Researcher: A tryptophan on a strand stands out at this site on the bacterial ribosomal silencing factor RsfS, and a designed minibinder lays two helices across the surface around it.

The target sequence is: MESRDLLKIAYKAIEDKKGENIKMIDISQISSIADYFIITEGGNINQIQAIADEVEEQLEKAGASPKHIEGYRNASWILLDYTDIVVHIFAKEDRKFYDLERIWADGIFLEKI

The starting binder is: QEEEEEKMLEIAERTKKRAEENFEKAEKRYEEAKEDDDDDDDDADFAKQVLIIFKRLIKLVIKYIKKKKQ

In silico complex, binder last:
Amino acid sequence: MESRDLLKIAYKAIEDKKGENIKMIDISQISSIADYFIITEGGNINQIQAIADEVEEQLEKAGASPKHIEGYRNASWILLDYTDIVVHIFAKEDRKFYDLERIWADGIFLEKI
Amino acid sequence: QEEEEEKMLEIAERTKKRAEENFEKAEKRYEEAKEDDDDDDDDADFAKQVLIIFKRLIKLVIKYIKKKKQ
């Protein structure tokens, strides 16, 4: 399965759970750590965890298993590492604080998939 | 070409610097959470998890830069 297919599945899962301010960054030309980041935020711990659960469920149905999952319990920043894509789900304040978009500002930002 | 390669190296160095700055921010936040002794273990655990996430991200960026410099 191609990295773009994984990204499409993650994007739809986030939308289905009402994830906000979805940003996708193609970092494949500036880093070998992944092809894409997808970044979203939720309004509360339950929604943030629900987004992560849906992403994991839909990717599992497509045959993808995560290499690492970090931060699920506190849901301030959940990281789902699928090797070719990395899914980042933030509480709103923590998204501002960690500002991954600044770190990866030289990537190609996608509006839609 | 050589100009494109120099541009890509500059981008990689910029990305590394940004990641290091954010690691320092996360490290400071972790130390502040640790100094609050009447805190729940959950706050300290979260701050520690954030530090682990940034260490992992920075490690991968550094690996990329080393590959490019070769």
């Amino acid at each position: 399965m191609e990295s773009r297919d994984l990204l499409k599945i993650a994007y739809k899962a986030i939308e289905d759970k009402k994830g906000e301010n979805i940003k996708m960054i193609d970092i494949s030309q500036i880093s070998s750590i992944a092809d894409y980041f997808i970044i979203t935020e939720g309004g509360n711990i339950n929604q943030i965890q629900a987004i992560a659960d849906e992403v994991e469920e839909q990717l599992e149905k497509a045959g993808a298993s995560p290499k690492h999952i970090e931060g699920y319990r506190n849901a301030s920043w959940i990281l789902l590492d699928y090797t070719d894509i990395v899914v980042h789900i933030f509480a709103k304040e923590d998204r501002k604080f960690y500002d991954l978009e600044r770190i990866w500002a030289d990537g190609i930002f996608l509006e839609k998939i | 070409q050589e100009e494109e390669e120099e541009k890509m190296l500059e981008i990689a160095e910029r990305t590394k610097k940004r990641a290091e700055e954010n690691f320092e921010k996360a490290e400071k936040r972790y130390e502040e959470a640790k100094e609050d002794d009447d805190d729940d273990d959950d706050d300290a655990d979260f701050a520690k998890q954030v530090l682990i996430i940034f260490k992992r991200l920075i490690k991968l960026v550094i690996k990329y830069i080393k590959k490019k410099k070769q």

How should I read the comparisons?

Modeller: Every structure and outcome here is a prediction, with no binding measurements behind it. Each candidate makes one replacement in the binder and is compared with the template, meaning the best design so far.

Researcher: What does Glu13 to Lys do, in the first helix?

Modeller: The predicted effect is neutral, so the template stays. Neither side chain keeps in touch with the target, which probably explains why reversing the charge matters so little.

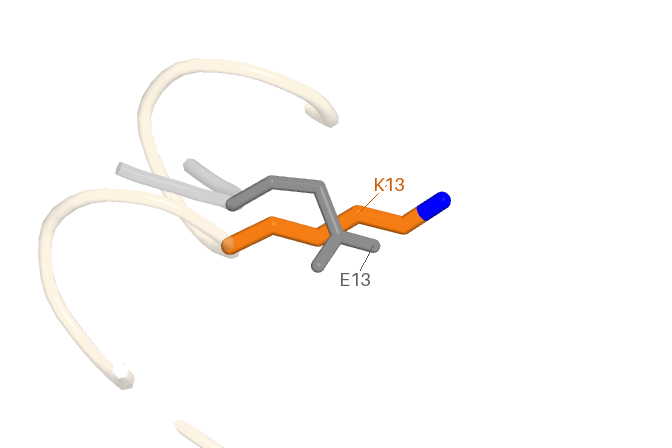
Glu13 to Lys, with the old side chain gray and the new one orange; target residues, blue in these close-ups, are too distant to appear. Each close-up shows one of several predicted models, with close polar atoms joined by dashes; the text counts only contacts that most of the models share.

Researcher: And Ala19 to Tyr, in the same helix?

Modeller: That candidate is predicted to bind worse and is dropped. Alanine only grazes the target's Ile103, and with tyrosine the binder has no reliable placement. The ring may be too bulky for the space.

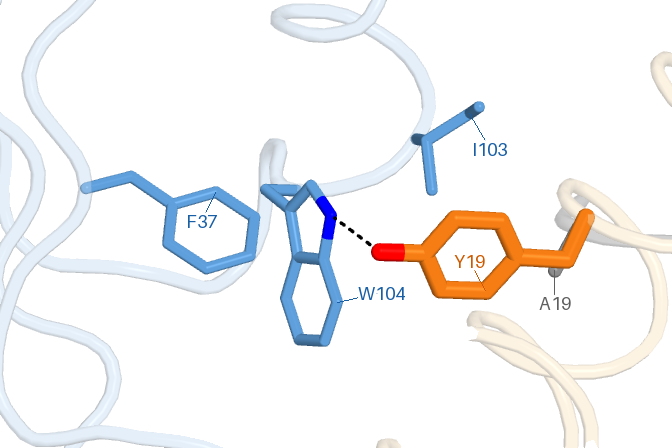
Ala19 to Tyr, with target Phe37, Ile103 and Trp104.

Researcher: What about Val61 to Glu, in the second helix?

Modeller: The modelled interaction gets stronger, and this becomes the template. Valine only brushes target Ile33 and Trp104, whereas glutamate rests against Ser31 in a target loop and hydrogen bonds to it. A longer, polar side chain seems to suit that loop. Elsewhere, binder Phe54 picks up target Ile103 and binder Tyr64 gains a hydrogen bond to the backbone of target Gln29, while binder Met8 leaves target Ile30.

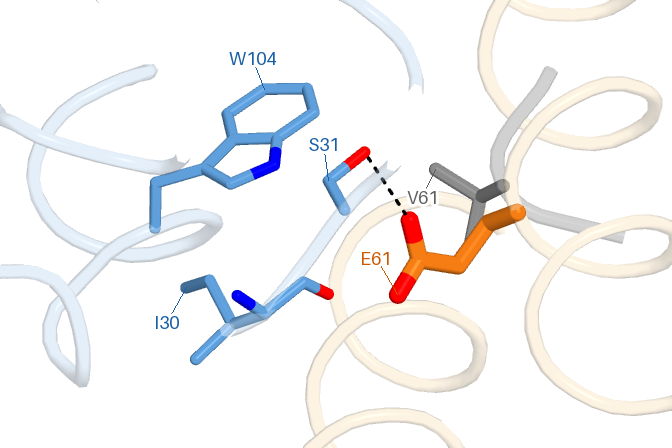
Val61 to Glu, with target Ile30, Ser31 and Trp104.

Researcher: How does Thr15 to Ala fare, in the first helix?

Modeller: It is expected to hurt badly, so threonine stays. Threonine nestles against target Ile103 and Trp104, and the alanine candidate finds no dependable position. A lone methyl group probably leaves this hydrophobic spot underfilled.

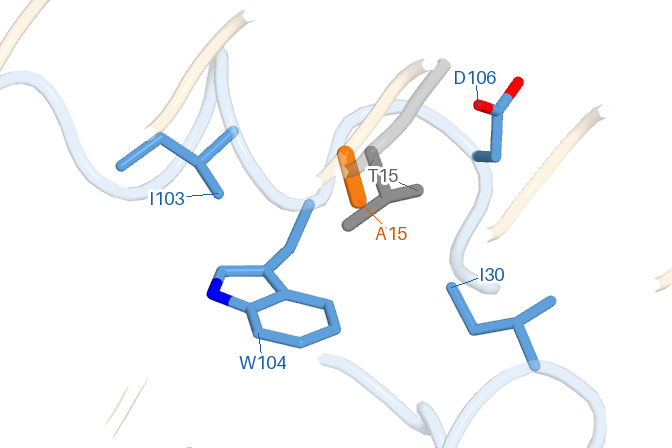
Thr15 to Ala, with target Ile30, Ile103, Trp104 and Asp106.

Researcher: And Ile11 to Lys, one turn earlier?

Modeller: The predicted effect is strongly positive, and lysine enters the template. Both side chains lie against target Ile30 and Asp106, so the contacts alone don't explain the gain. Perhaps a side chain with a greasy stem and a polar tip fits those mixed neighbours better, though no salt bridge appears.

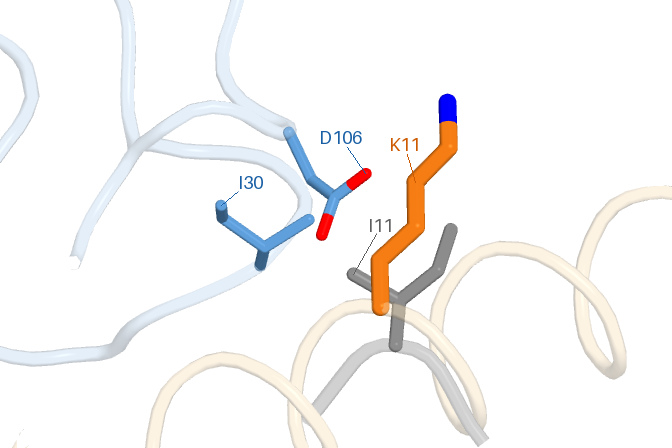
Ile11 to Lys, with target Ile30 and Asp106.

Researcher: What happens with Arg29 to Asn, further along that helix?

Modeller: The modelled interaction gets much weaker, and arginine is retained. It forms a salt bridge with target Asp94, leans on Phe97 and hydrogen bonds to Tyr98. Asparagine keeps only the hydrogen bond, presumably lacking the charge and reach for the rest.

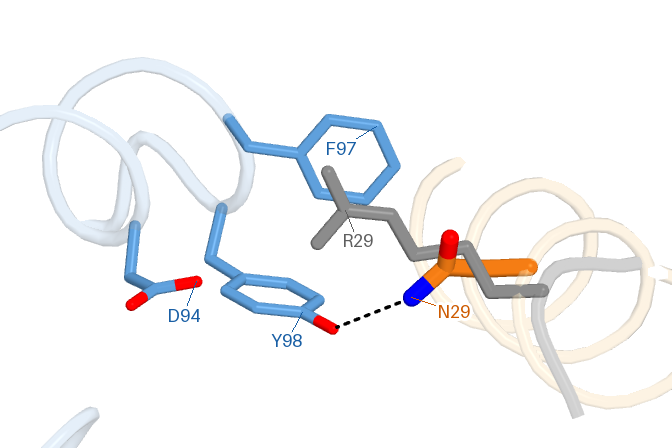
Arg29 to Asn, with target Asp94, Phe97 and Tyr98.

Researcher: And Arg29 to Ile?

Modeller: This candidate is predicted to bind far worse, with no trustworthy placement, and is set aside. Isoleucine can neither pair with target Asp94 nor hydrogen bond to Tyr98. Together, the two replacements suggest that neither polarity nor greasiness alone can stand in for a long, positive side chain.

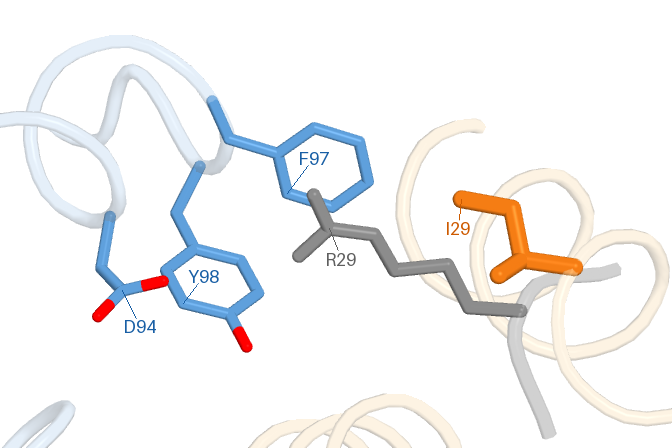
Arg29 to Ile, with target Asp94, Phe97 and Tyr98.

Researcher: What about Ala12 to Gly, also in the first helix?

Modeller: It is expected to hurt a great deal, so alanine remains. Either residue just skims target Ile30, and the changes lie elsewhere. Binder Phe46 loses touch with target Asp94, and binder Leu60 and Glu61 lose hydrogen bonds to target Ser32 and Ser31, respectively. Binder Gln49 does gain one to the backbone of target Gly71. Glycine's flexibility may loosen the helix and shift the binder's seating.

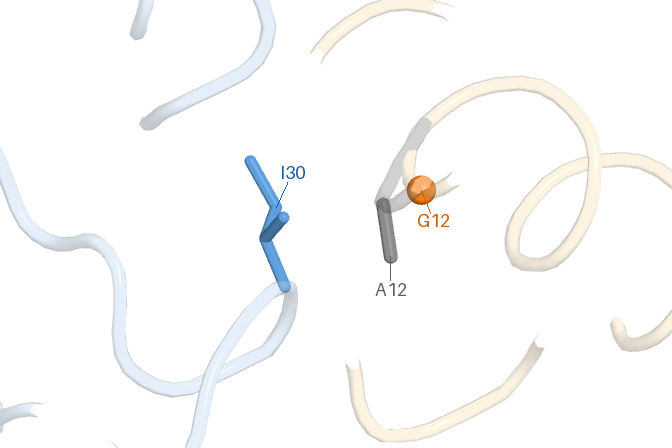
Ala12 to Gly, with target Ile30.

Researcher: How about Ile53 to Arg, in the second helix?

Modeller: The predicted effect is positive, making this the new template. Isoleucine lies against Glu70, Trp77 and Leu79 on the target's strands. Arginine keeps the packing with Trp77 and Leu79, and adds a salt bridge to Glu70 and a hydrogen bond to the Trp77 backbone. That apparently outweighs binder Phe46, Phe54 and Leu60 losing their respective contacts with target Asp94, Leu100 and Ser32.

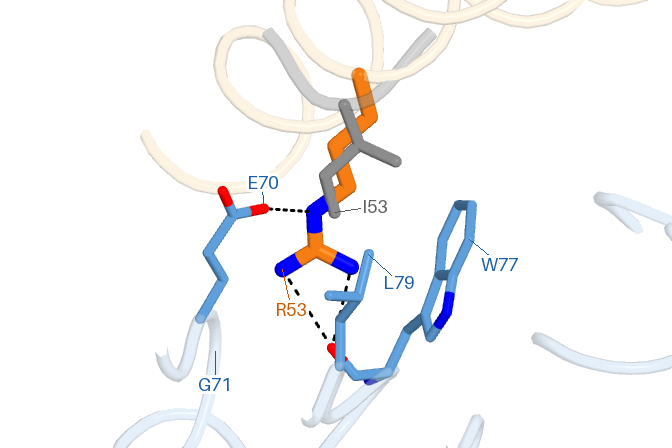
Ile53 to Arg, with target Glu70, Gly71, Trp77 and Leu79.

Researcher: And Phe46 to Gln, earlier in that helix?

Modeller: The modelled interaction holds about steady, and the template stands. Glutamine still meets target Asn74 and Ser76 but gives up Trp77, while binder Arg29 settles against target Tyr98. An aromatic ring seems optional beside this polar loop.

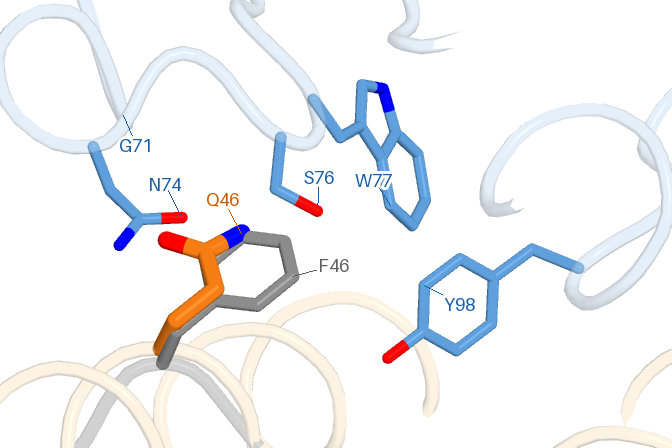
Phe46 to Gln, with target Asn74, Ser76, Trp77 and Tyr98.

Researcher: What does Phe54 to Glu do, in the same helix?

Modeller: The candidate is predicted to bind much worse and is discarded. Phenylalanine sits among target Trp77, Tyr98 and Ile103, while glutamate leaves the binder's position uncertain. Trading a ring for a charge in such hydrophobic surroundings is probably costly.

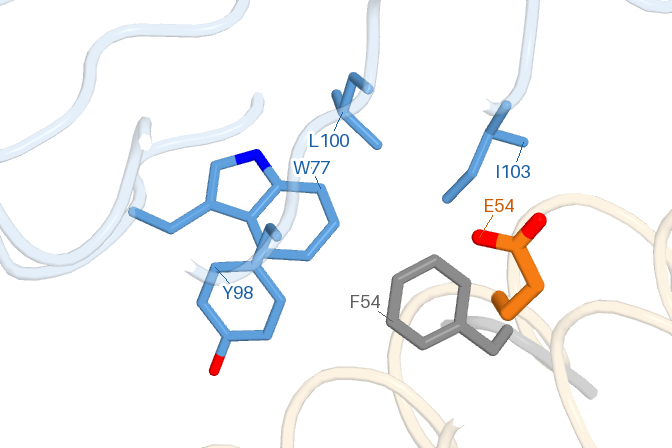
Phe54 to Glu, with target Trp77, Tyr98, Leu100 and Ile103.

Researcher: And Asp37 to Lys, in the loop between the helices?

Modeller: It is expected to make little difference, so aspartate stays. Neither residue has a lasting contact with the target.

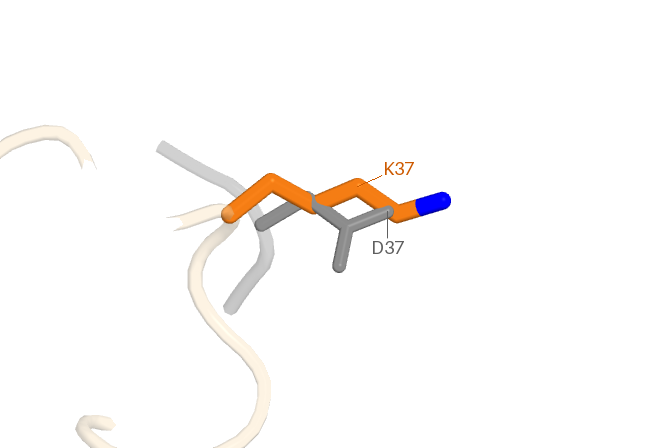
Asp37 to Lys, with no target residue near enough to draw.

Researcher: What about Leu57 to Tyr, in the second helix?

Modeller: Predicted binding is about the same, and leucine is kept. Both touch target Ile33 and Trp104. Tyrosine also reaches target Phe37, and binder Phe54 regains target Leu100. There seems to be room for a ring, but the extra contact brings no clear reward.

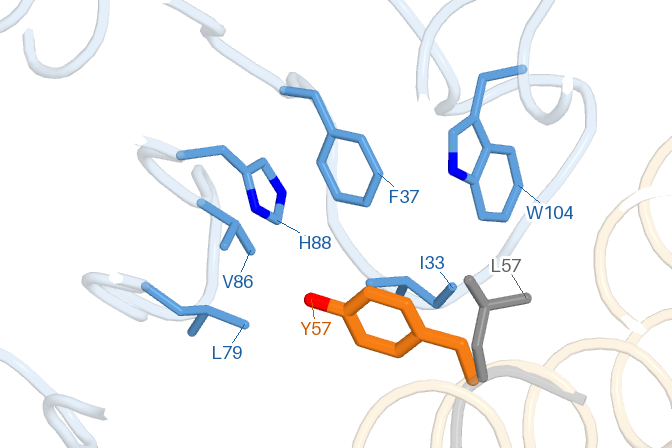
Leu57 to Tyr, with target Ile33, Phe37, Leu79 and Trp104.

Researcher: How does Glu21 to Met fare, in the first helix?

Modeller: The predicted effect is negligible, leaving the template as it is. Glutamate's salt bridge with target Arg102 disappears, and methionine makes no stable contact instead. That charge pair may contribute little because water competes for it.

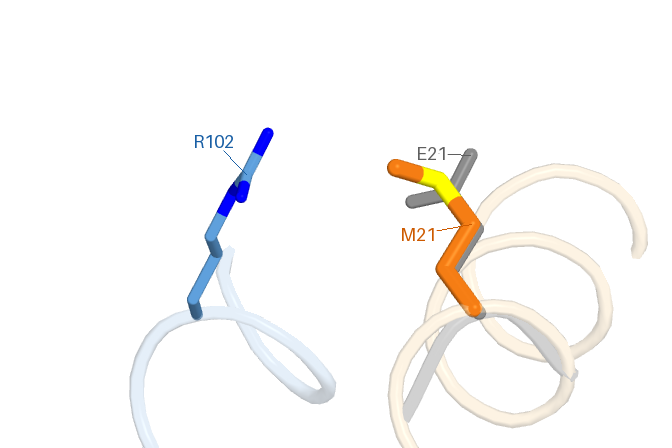
Glu21 to Met, with target Arg102.

Researcher: And Lys11 to Tyr?

Modeller: The modelled interaction is essentially unchanged, so lysine stays. Tyrosine lies against the same target residues, Ile30 and Asp106. This suggests that the earlier gain doesn't require a positive charge. Both side chains are longer than isoleucine and end in a polar group, which may be what counts.

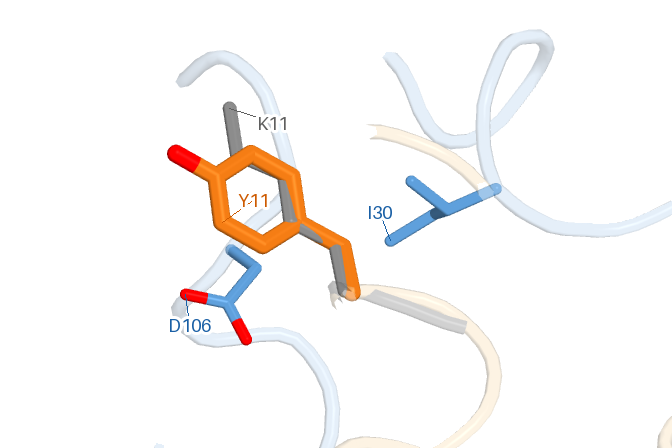
Lys11 to Tyr, with target Ile30 and Asp106.

Researcher: What about Thr15 to Val?

Modeller: It is expected neither to help nor to hurt, and threonine remains. Valine keeps contact with target Trp104, though not Ile103. Since valine is shaped like threonine and alanine fared so poorly, branched bulk probably matters more than the hydroxyl.

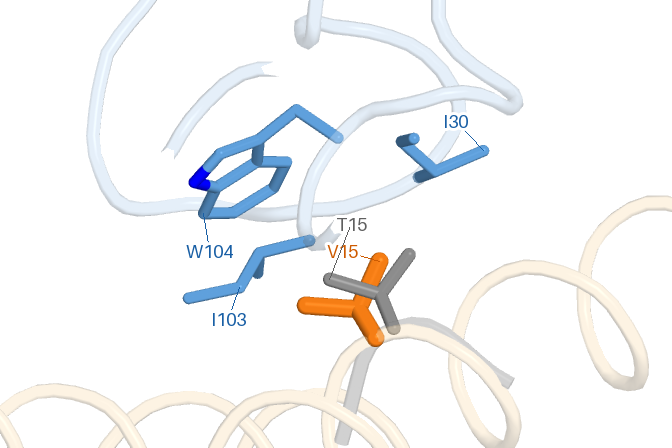
Thr15 to Val, with target Ile30, Ile103 and Trp104.

Researcher: And Lys25 to Leu, in the same helix?

Modeller: The candidate is predicted to bind about as well, and the template is unchanged. Lysine rests on target Phe97 and hydrogen bonds to its backbone, while leucine hardly reaches it. Those lysine contacts appear dispensable.

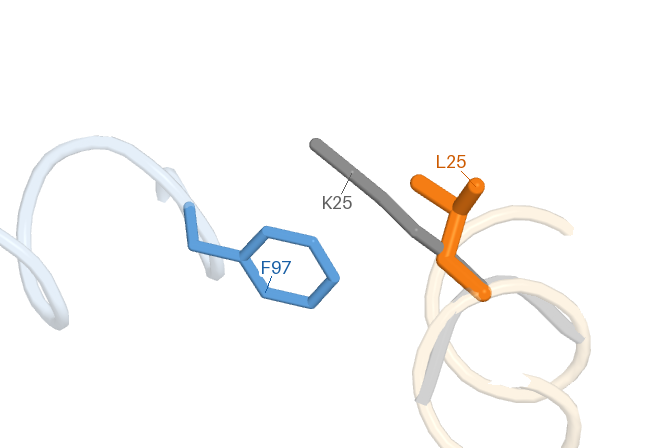
Lys25 to Leu, with target Phe97.

Researcher: Which design comes out best overall?

Modeller: The one carrying Val61 to Glu, Ile11 to Lys and Ile53 to Arg. It is predicted to bind far better than the starting binder, and its interface is modelled with confidence.

Its sequence is: QEEEEEKMLEKAERTKKRAEENFEKAEKRYEEAKEDDDDDDDDADFAKQVLIRFKRLIKLEIKYIKKKKQ

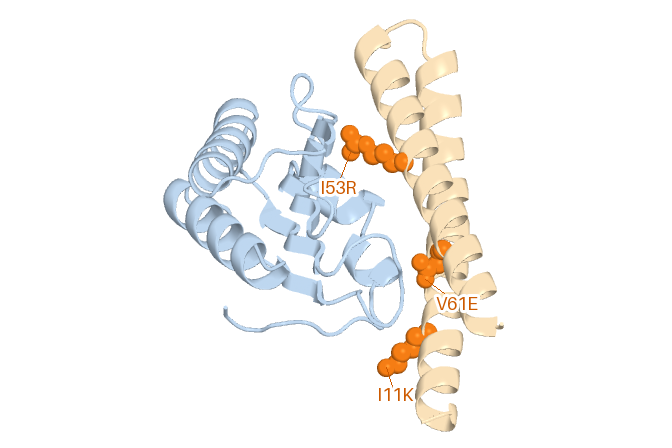
The final complex, with the target pale blue, the binder pale orange and the side chains that differ from the start as orange spheres.

Researcher: So what does this target want from a binder?

Modeller: The predictions favor a hydrophobic centre with polar groups placed around it. In the centre, binder position 54 suits an aromatic ring among target Trp77, Tyr98 and Ile103. Position 15 suits a small branched side chain against target Trp104, and position 57 accepts leucine or tyrosine.

Around that, they favor arginine at binder positions 29 and 53, where it can lie along target Phe97 or Trp77 while pairing with Asp94 or Glu70. They also favor glutamate at 61 for target Ser31, and lysine or tyrosine at 11 beside target Ile30 and Asp106. Binder positions 13, 21, 25, 37 and 46 tolerate the replacements tried.

They argue against glycine at 12, shrinking 15, a bulky ring at 19, a shorter uncharged residue at 29 and a negative charge at 54.